# Mutations in a nanobody designed against biotin carboxyl carrier protein

## The starting design

The starting design is a 113-residue nanobody (VHH) directed at the biotin carboxyl carrier protein of a bacterial acetyl-CoA carboxylase. All structures and outcomes described here come from computation, and none is an experimental measurement.

Target sequence: MSTMNAQLPGVFYRRPTPDHAPFVEVGGKVEPGQTIALIEVMKTYNEVKADRSGTVSRILLDDGDEVEAGQGIVEVDEV

Starting nanobody sequence: QVQLVESGGGLVQPGRSLRLSCAASGYPVSKIIMAWYRQAPGKQRELVASILPSGTTYYADSVKGRFTISRDNGKNTVYLQMNSLKPEDTAVYYCNVPWDDYWGQGTQVTVSS

Modelled complex:
């Protein structure tokens, strides 16, 4: 189990729009390069990409939560 | 503040195509998420398509394969290409910046024989 961390401070979103399914869900698989979240910094939306493969075990934030650089956002059970 | 103006709606026959435009001002469309929603009379507004800053797109199941969202960063404009239109596509179409809650005033699309 490992944690992917935010590289930017800002506002966290787990989905592209309020009416869309999350980029990733608990129990879903992720691959490097896959978008897992957005972080908004001063109205610019930055995609957060997975840097490892595995199965998502937890998503640590919700849409609209503030996030700090280095803060954990997604826990993964690596293969 | 972001201002959004939709255009390109109209009356068309089933099976035909329309292209909607959303001219944005106040912020680059390349840095935000842009979406198209639609609302038919008496129904809830529904997501049709969205485009991320990276250019990645998402579509509602009901329009996949028929509709294409795109953008022109130089014109600060987002498009919705609607092919193979059906009567069920009749609605007011809205351009939207989802998380910042900016909406255009909408453009009517009517698909009728």
């Amino acid at each position: 189990m490992s944690t992917m961390n935010a590289q930017l401070p800002g506002v966290f979103y787990r989905r592209p729009t309020p009416d869309h399914a999350p980029f990733v869900e608990v129990g879903g698989k992720v691959e490097p390069g896959q978008t897992i979240a957005l972080i908004e910094v001063m109205k610019t939306y930055n995609e957060v990409k997975a840097d490892r493969s595995g199965t998502v075990s937890r998503i640590l934030l919700d849409d609209g939560d503030e996030v700090e650089a280095g803060q954990g956002i997604v826990e993964v059970d690596e293969v | 503040q972001v201002q959004l103006v939709e255009s390109g709606g109209g009356l068309v026959q089933p099976g035909r195509s329309l292209r909607l435009s959303c001219a944005a001002s106040g912020y680059p469309v390349s840095k935000i998420i842009m979406a198209w929603y639609r609302q038919a009379p008496g129904k809830q507004r529904e997501l049709v398509a969205s485009i991320l800053p990276s250019g990645t797109t998402y579509y509602a199941d009901s329009v996949k394969g028929r509709f294409t969202i795109s953008r022109d960063n130089g014109k600060n404009t987002v498009y919705l290409q609607m092919n193979s239109l059906k009567p069920e596509d009749t609605a007011v179409y809205y351009c939207n910046v989802p998380w910042d809650d900016y909406w255009g005033q909408g453009t009517q699309v009517t698909v009728s024989s």

Residues are numbered sequentially along each chain, without an antibody numbering scheme.

CDR1 of the nanobody lies along target residues M42 to Y45, with a backbone-to-backbone hydrogen bond from binder K31 to target Y45. CDR2 reaches target P16, H20, F23 and E47, while the framework residues Y37 and L47 meet the target loop around D19. In CDR3, W99 rests among target Y13, R15 to P18, Y45 and D63. Each design below is compared with its parent, the best design up to that point.

## S54D

Binder S54, in CDR2, hydrogen-bonds to target E47 through both its backbone and its side chain. With aspartate in its place, the modelled interaction gets weaker, and the starting design remains the parent.

D54 forms a salt bridge with target K49, but it loses the hydrogen bonds to E47 and sets a negative charge against that glutamate. The salt bridge apparently cannot pay for this exchange.

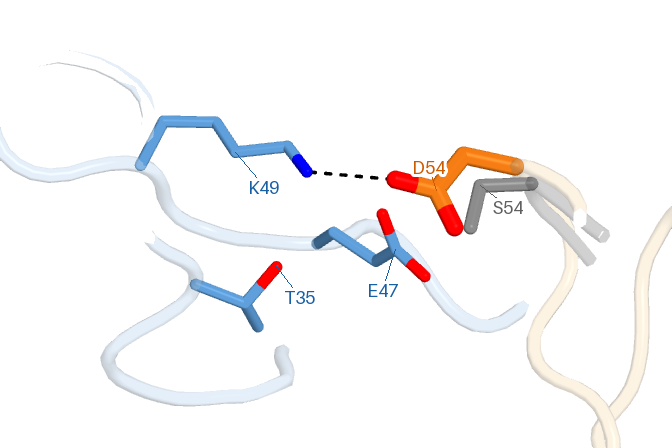
S54D is shown with target T35, E47 and K49, with the old side chain in gray, the new one in orange and target residues in blue. In every panel, a dashed line is a polar contact in that particular model; the discussion ignores those that don't recur across predictions.

## K31H and S54G

This design pairs glycine at binder position 54, where serine bonds to target E47, with histidine at position 31, where lysine contacts target T44 and pairs its backbone with Y45. The modelled interface improves, and both mutations pass into the new parent.

H31 preserves the lysine's contacts and adds a hydrogen bond to T44. G54 keeps the backbone bond to E47, so the serine hydroxyl appears dispensable. Either the added bond or the freedom of a glycine backbone could help, but the two mutations are not tested separately.

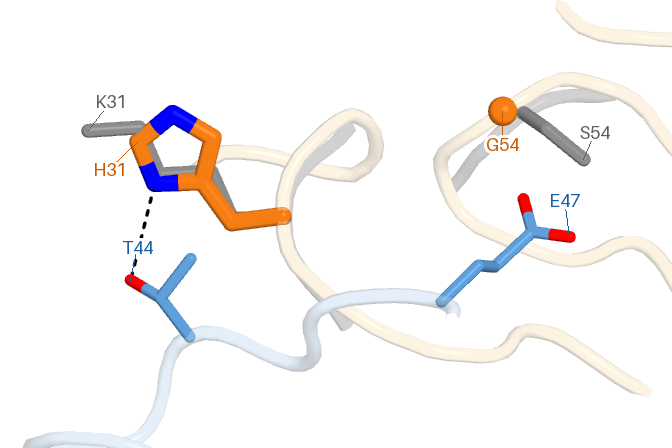
K31H and S54G are shown with target T44 and E47.

## L52A and P98A

Binder L52 lies against target P16, F23 and E47, and binder P98 against target T17. Changing both to alanine is predicted to destabilize the complex, so neither is kept.

A98 still touches T17, but A52 reaches only E47, and binder D100 loses its hydrogen bond to target Y45. Lost nonpolar contact with P16 and F23 is a plausible cause, although removing the proline may also loosen CDR3.

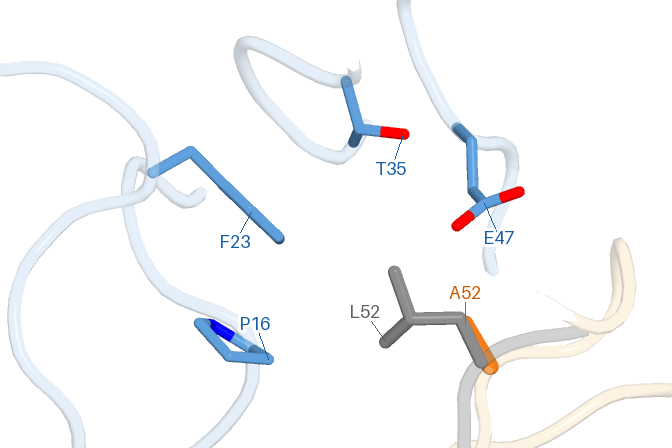
L52A is shown with target P16, F23, T35 and E47.

## T56L

In the parent, binder T56 of CDR2 hydrogen-bonds to target E47. Leucine leaves the modelled interaction essentially unchanged and is not adopted.

L56 cannot make that bond and only grazes target T35. The threonine's bond thus seems to be worth little, and the larger nonpolar group finds little surface to cover.

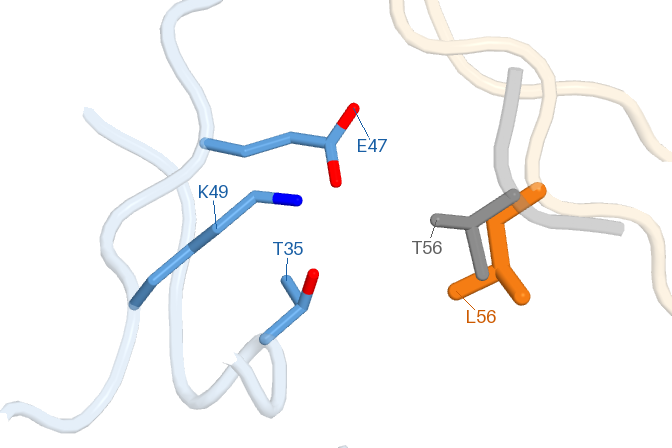
T56L is shown with target T35, E47 and K49.

## I32F

Here phenylalanine replaces binder I32, a CDR1 residue that rests on target Y45. The modelled interface deteriorates, and the parent stands.

F32 also contacts Y45 but gains no other partner, while binder Y27 loses its hydrogen bond to the backbone of target M42. The bulkier ring may disturb the way CDR1 sits.

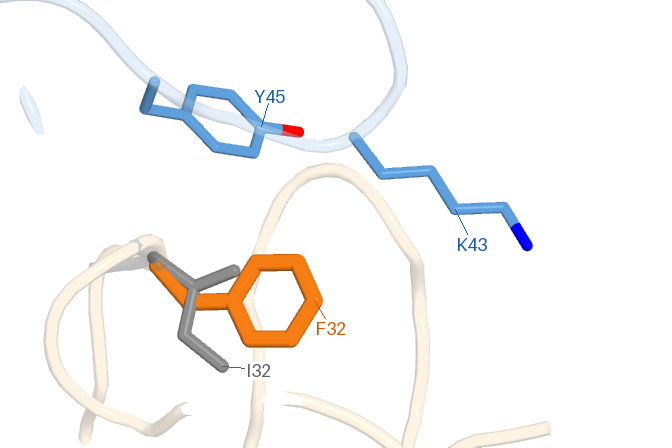
I32F is shown with target K43 and Y45.

## Y58S

The ring of binder Y58 covers target P16, H20 and F23. When it is reduced to serine, the predicted stability of the complex stays about the same, so the parent is retained.

S58 gives up those contacts and hydrogen-bonds to H20. Elsewhere, binder W99 gains a bond to the backbone of target R15, and binder D100 gains contact with target Y45. These gains may offset the loss, or the ring may contribute less than its size suggests.

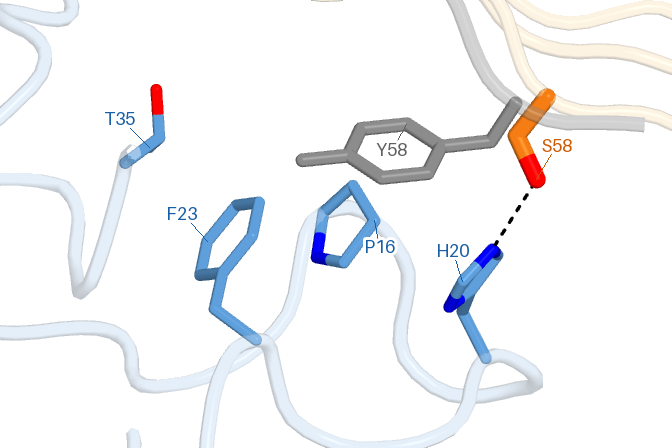
Y58S is shown with target P16, H20, F23 and T35.

## P98Y

Binder P98, which touches target T17 and directly precedes W99, is changed to tyrosine. This is predicted to destabilize the complex severely, and the mutation is discarded.

The nanobody can no longer be placed reliably on the target, so there are no new contacts to interpret. Tyrosine may be too large for the space beside T17, and proline may be needed to hold CDR3 in shape.

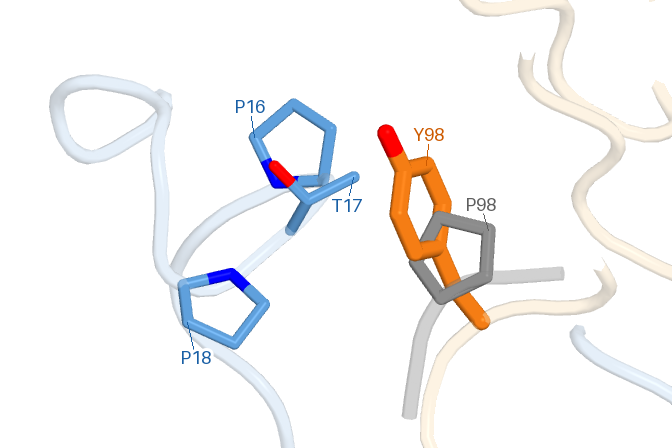
P98Y is shown with target P16, T17 and P18.

## I32R and S50H

Arginine replaces binder I32, which contacts target Y45, and histidine replaces binder S50, which only brushes target P16 and T17. Together they make the modelled interaction much weaker, and the parent is unchanged.

Both new residues find partners on the target. R32 contacts K43 and Y45 and bonds to the K43 backbone, while H50 meets P16, T17 and H20. However, binder Y27 loses its hold on target M42 and K43, and binder L52 loses target P16. The larger side chains seem to displace their neighbors, though this design cannot apportion the cost.

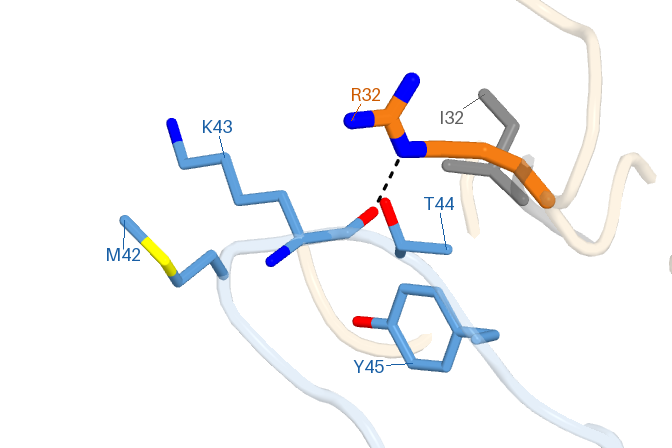
I32R is shown with target M42, K43, T44 and Y45.

## D100E

Binder D100, in CDR3, hydrogen-bonds to target Y45 and lies near the like charge of target E40. Lengthening it to glutamate is predicted to stabilize the complex, and this design becomes the parent.

E100 keeps the hydrogen bond and also lies against Y45, although it remains close to E40. Binder W99 trades a side-chain contact with target P16 for a bond to the R15 backbone. The extra methylene may let the acid fit the tyrosine more comfortably, but contact with Y45 is an incomplete explanation, since D100 makes it in some designs that bring no gain.

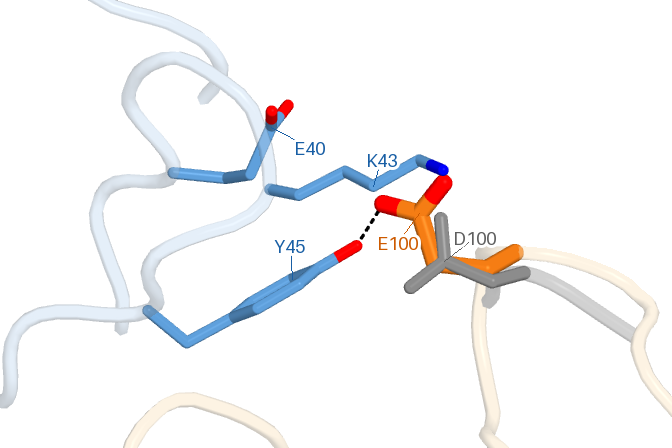
D100E is shown with target E40, K43 and Y45.

## Y58D

Aspartate now replaces binder Y58, the ring over target P16, H20 and F23. The modelled interface neither improves nor deteriorates appreciably, and tyrosine stays.

D58 contacts H20 and hydrogen-bonds to it, while binder W99 regains contact with target P16. As with serine, a short polar group bonded to H20 appears able to stand in for the ring.

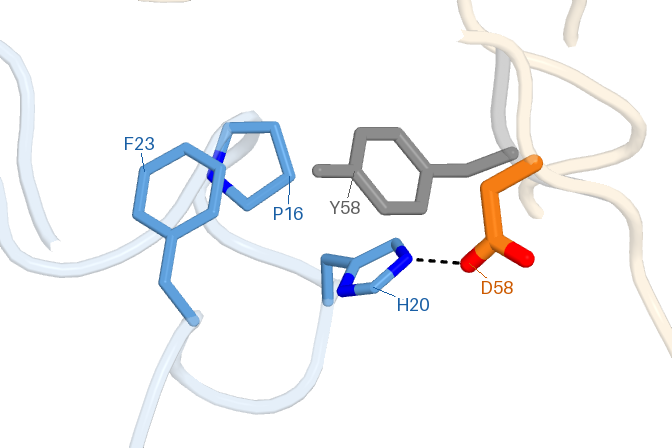
Y58D is shown with target P16, H20 and F23.

## Y102F

Binder Y102, in CDR3, hydrogen-bonds to target K43, and phenylalanine removes its hydroxyl. There is little change in the modelled interaction, and the mutation is not carried forward.

F102 makes no consistent contact with the target. The bond to K43 probably adds little, as is common for flexible lysines that water can solvate just as well.

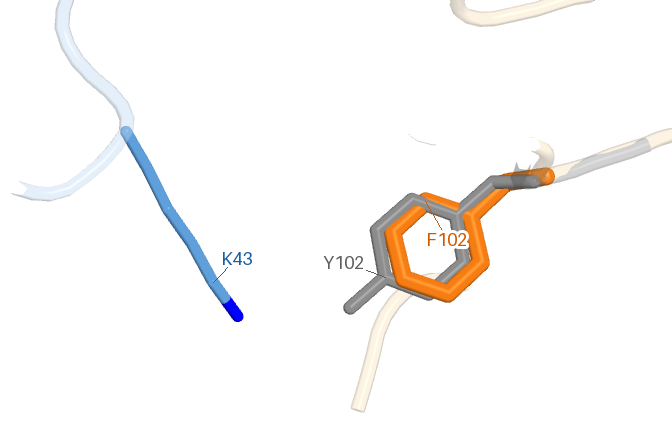
Y102F is shown with target K43.

## T56E

In the current parent, binder T56 makes only marginal contact with target E47. With glutamate here, the modelled interaction gets stronger, giving a new parent.

E56 hydrogen-bonds to target T35, which leucine at this position merely grazed. A long polar side chain thus seems to suit the site. E56 also lies near the like charge of E47, but unlike D54 it gives up no established hydrogen bond in its parent, and its length may help it accommodate the repulsion.

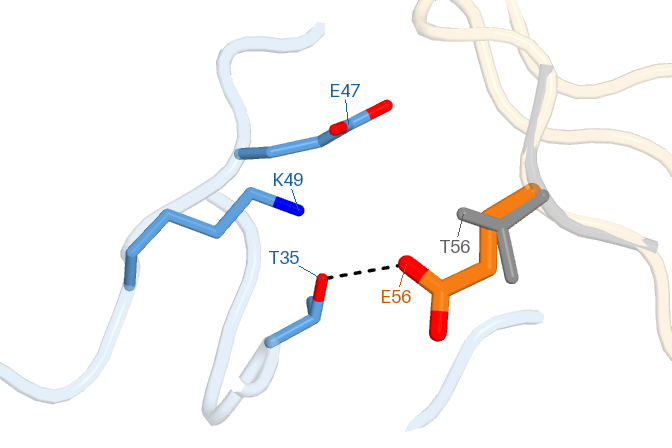
T56E is shown with target T35, E47 and K49.

## I33F and W99R

Binder I33, which contacts target L38 and Y45, becomes phenylalanine. Binder W99, which sits among target Y13, R15, T17, P18, Y45 and D63 and bonds to the P16 backbone, becomes arginine. The modelled interface deteriorates sharply, and both mutations are dropped.

No dependable binding arrangement emerges. Arginine would be a poor substitute for the broad indole ring and would bring positive charge near target R15, while phenylalanine could crowd L38 and Y45. Either mutation, or both, may be responsible.

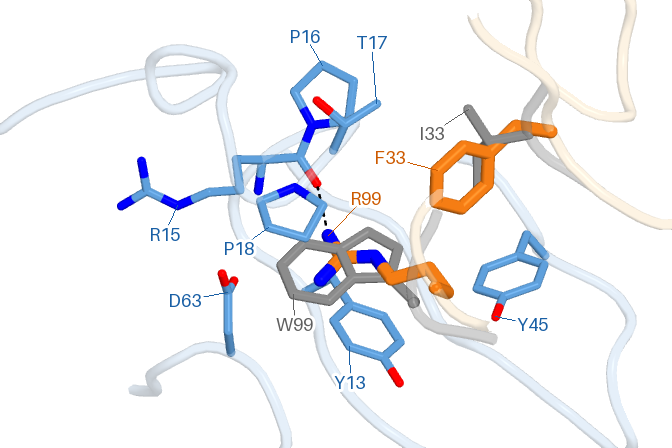
W99R and I33F are shown with target Y13, R15, P16, T17, P18, Y45 and D63.

## S50H and Y102F

This design combines histidine at binder S50, which lightly touches target P16 and T17, with phenylalanine at binder Y102, which bonds to target K43. The pair is predicted to destabilize the complex and is set aside.

F102 scarcely reaches K43. H50 contacts target P16, T17 and H20, but binder L47 loses T17, and binder L52 and Y58 both lose P16. Because Y102F alone was neutral in the preceding parent, histidine is the likelier cause.

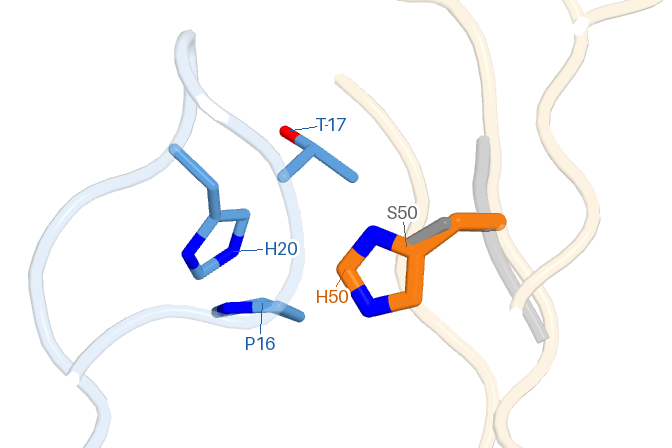
S50H is shown with target P16, T17 and H20.

## S50H

Binder S50, at the edge of contact with target P16 and T17, is now changed to histidine by itself. The modelled interaction gets weaker, and serine is retained.

H50 again meets target P16, T17 and H20, with the same losses at binder L47, L52 and Y58. S50H is therefore sufficient for a penalty, probably because its ring intrudes on surface that these neighbors already cover. The larger loss seen with I32R suggests an added cost from arginine, although that design had a different parent.

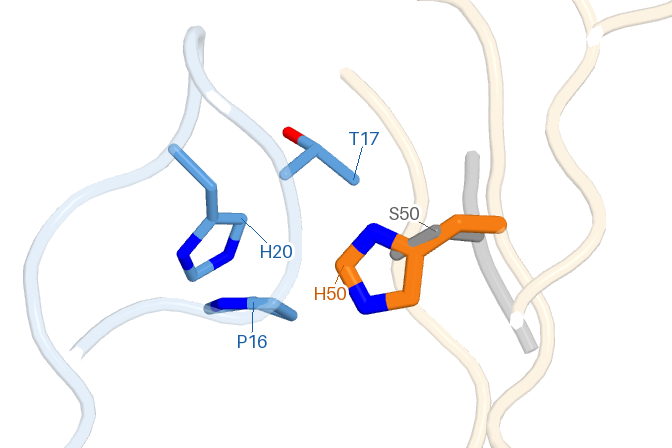
S50H is shown on its own with target P16, T17 and H20.

## Y27I

Binder Y27, in CDR1, lies against target K43 and hydrogen-bonds to T44 and the M42 backbone. Isoleucine has no appreciable effect on the predicted stability of the complex, so the parent stays.

I27 keeps the contact with K43 and makes neither hydrogen bond. These bonds therefore seem to matter little, which also suggests that losing the M42 bond does not by itself explain the results at position 32.

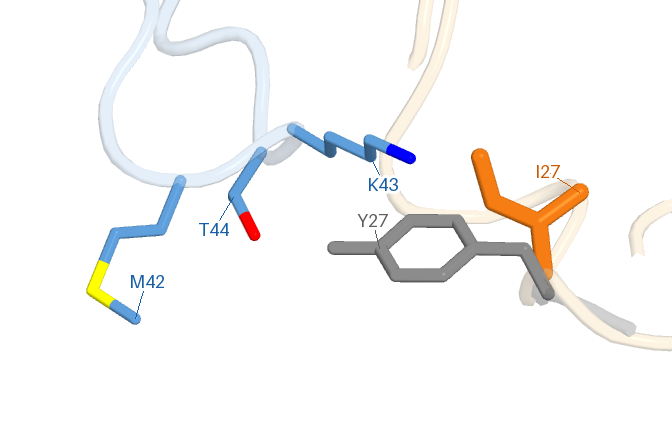
Y27I is shown with target M42, K43 and T44.

## The resulting design

The best design overall carries K31H, S54G, T56E and D100E. Its modelled interaction is much stronger than that of the starting design, and its interface is predicted with confidence.

Final nanobody sequence: QVQLVESGGGLVQPGRSLRLSCAASGYPVSHIIMAWYRQAPGKQRELVASILPGGETYYADSVKGRFTISRDNGKNTVYLQMNSLKPEDTAVYYCNVPWEDYWGQGTQVTVSS

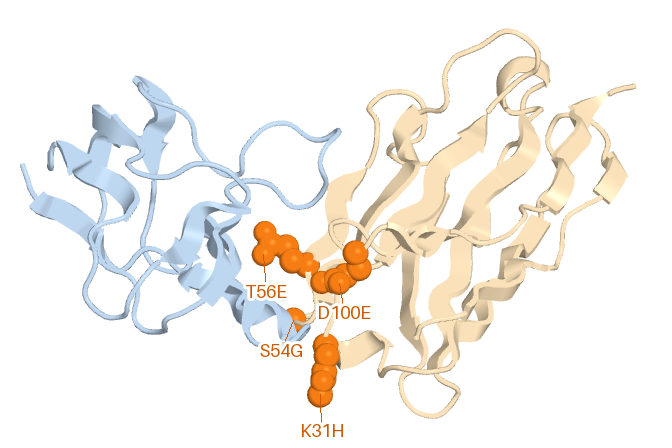
The final complex is shown with the target in pale blue, the binder in pale orange and the side chains that differ from the start as orange spheres.

## What this target wants from a binder

The predictions favor a close fit around target Y45 and the loop from R15 to H20. At Y45, they favor binder isoleucines at 32 and 33, backbone pairing from 31, and a glutamate at 100 that both contacts the tyrosine and bonds to it. At the loop, they favor proline at 98, tryptophan at 99, leucine at 52 and a small residue at 50. The support for I33, L52 and W99 comes from their contacts and from paired mutations only.

Toward the edges, the predictions favor glutamate at binder position 56, reaching target T35, and the combination of histidine at 31 with glycine at 54, which preserves the backbone bond to target E47. Binder positions 27, 58 and 102 tolerate the substitutions tried, without predicted gain.

The predictions argue against larger side chains at binder positions 32, 50 and 98, and against aspartate at 54. A nearby like charge can be tolerated, as binder E56 and E100 show, whereas a new contact tends to be unfavorable in the models when it displaces an existing one.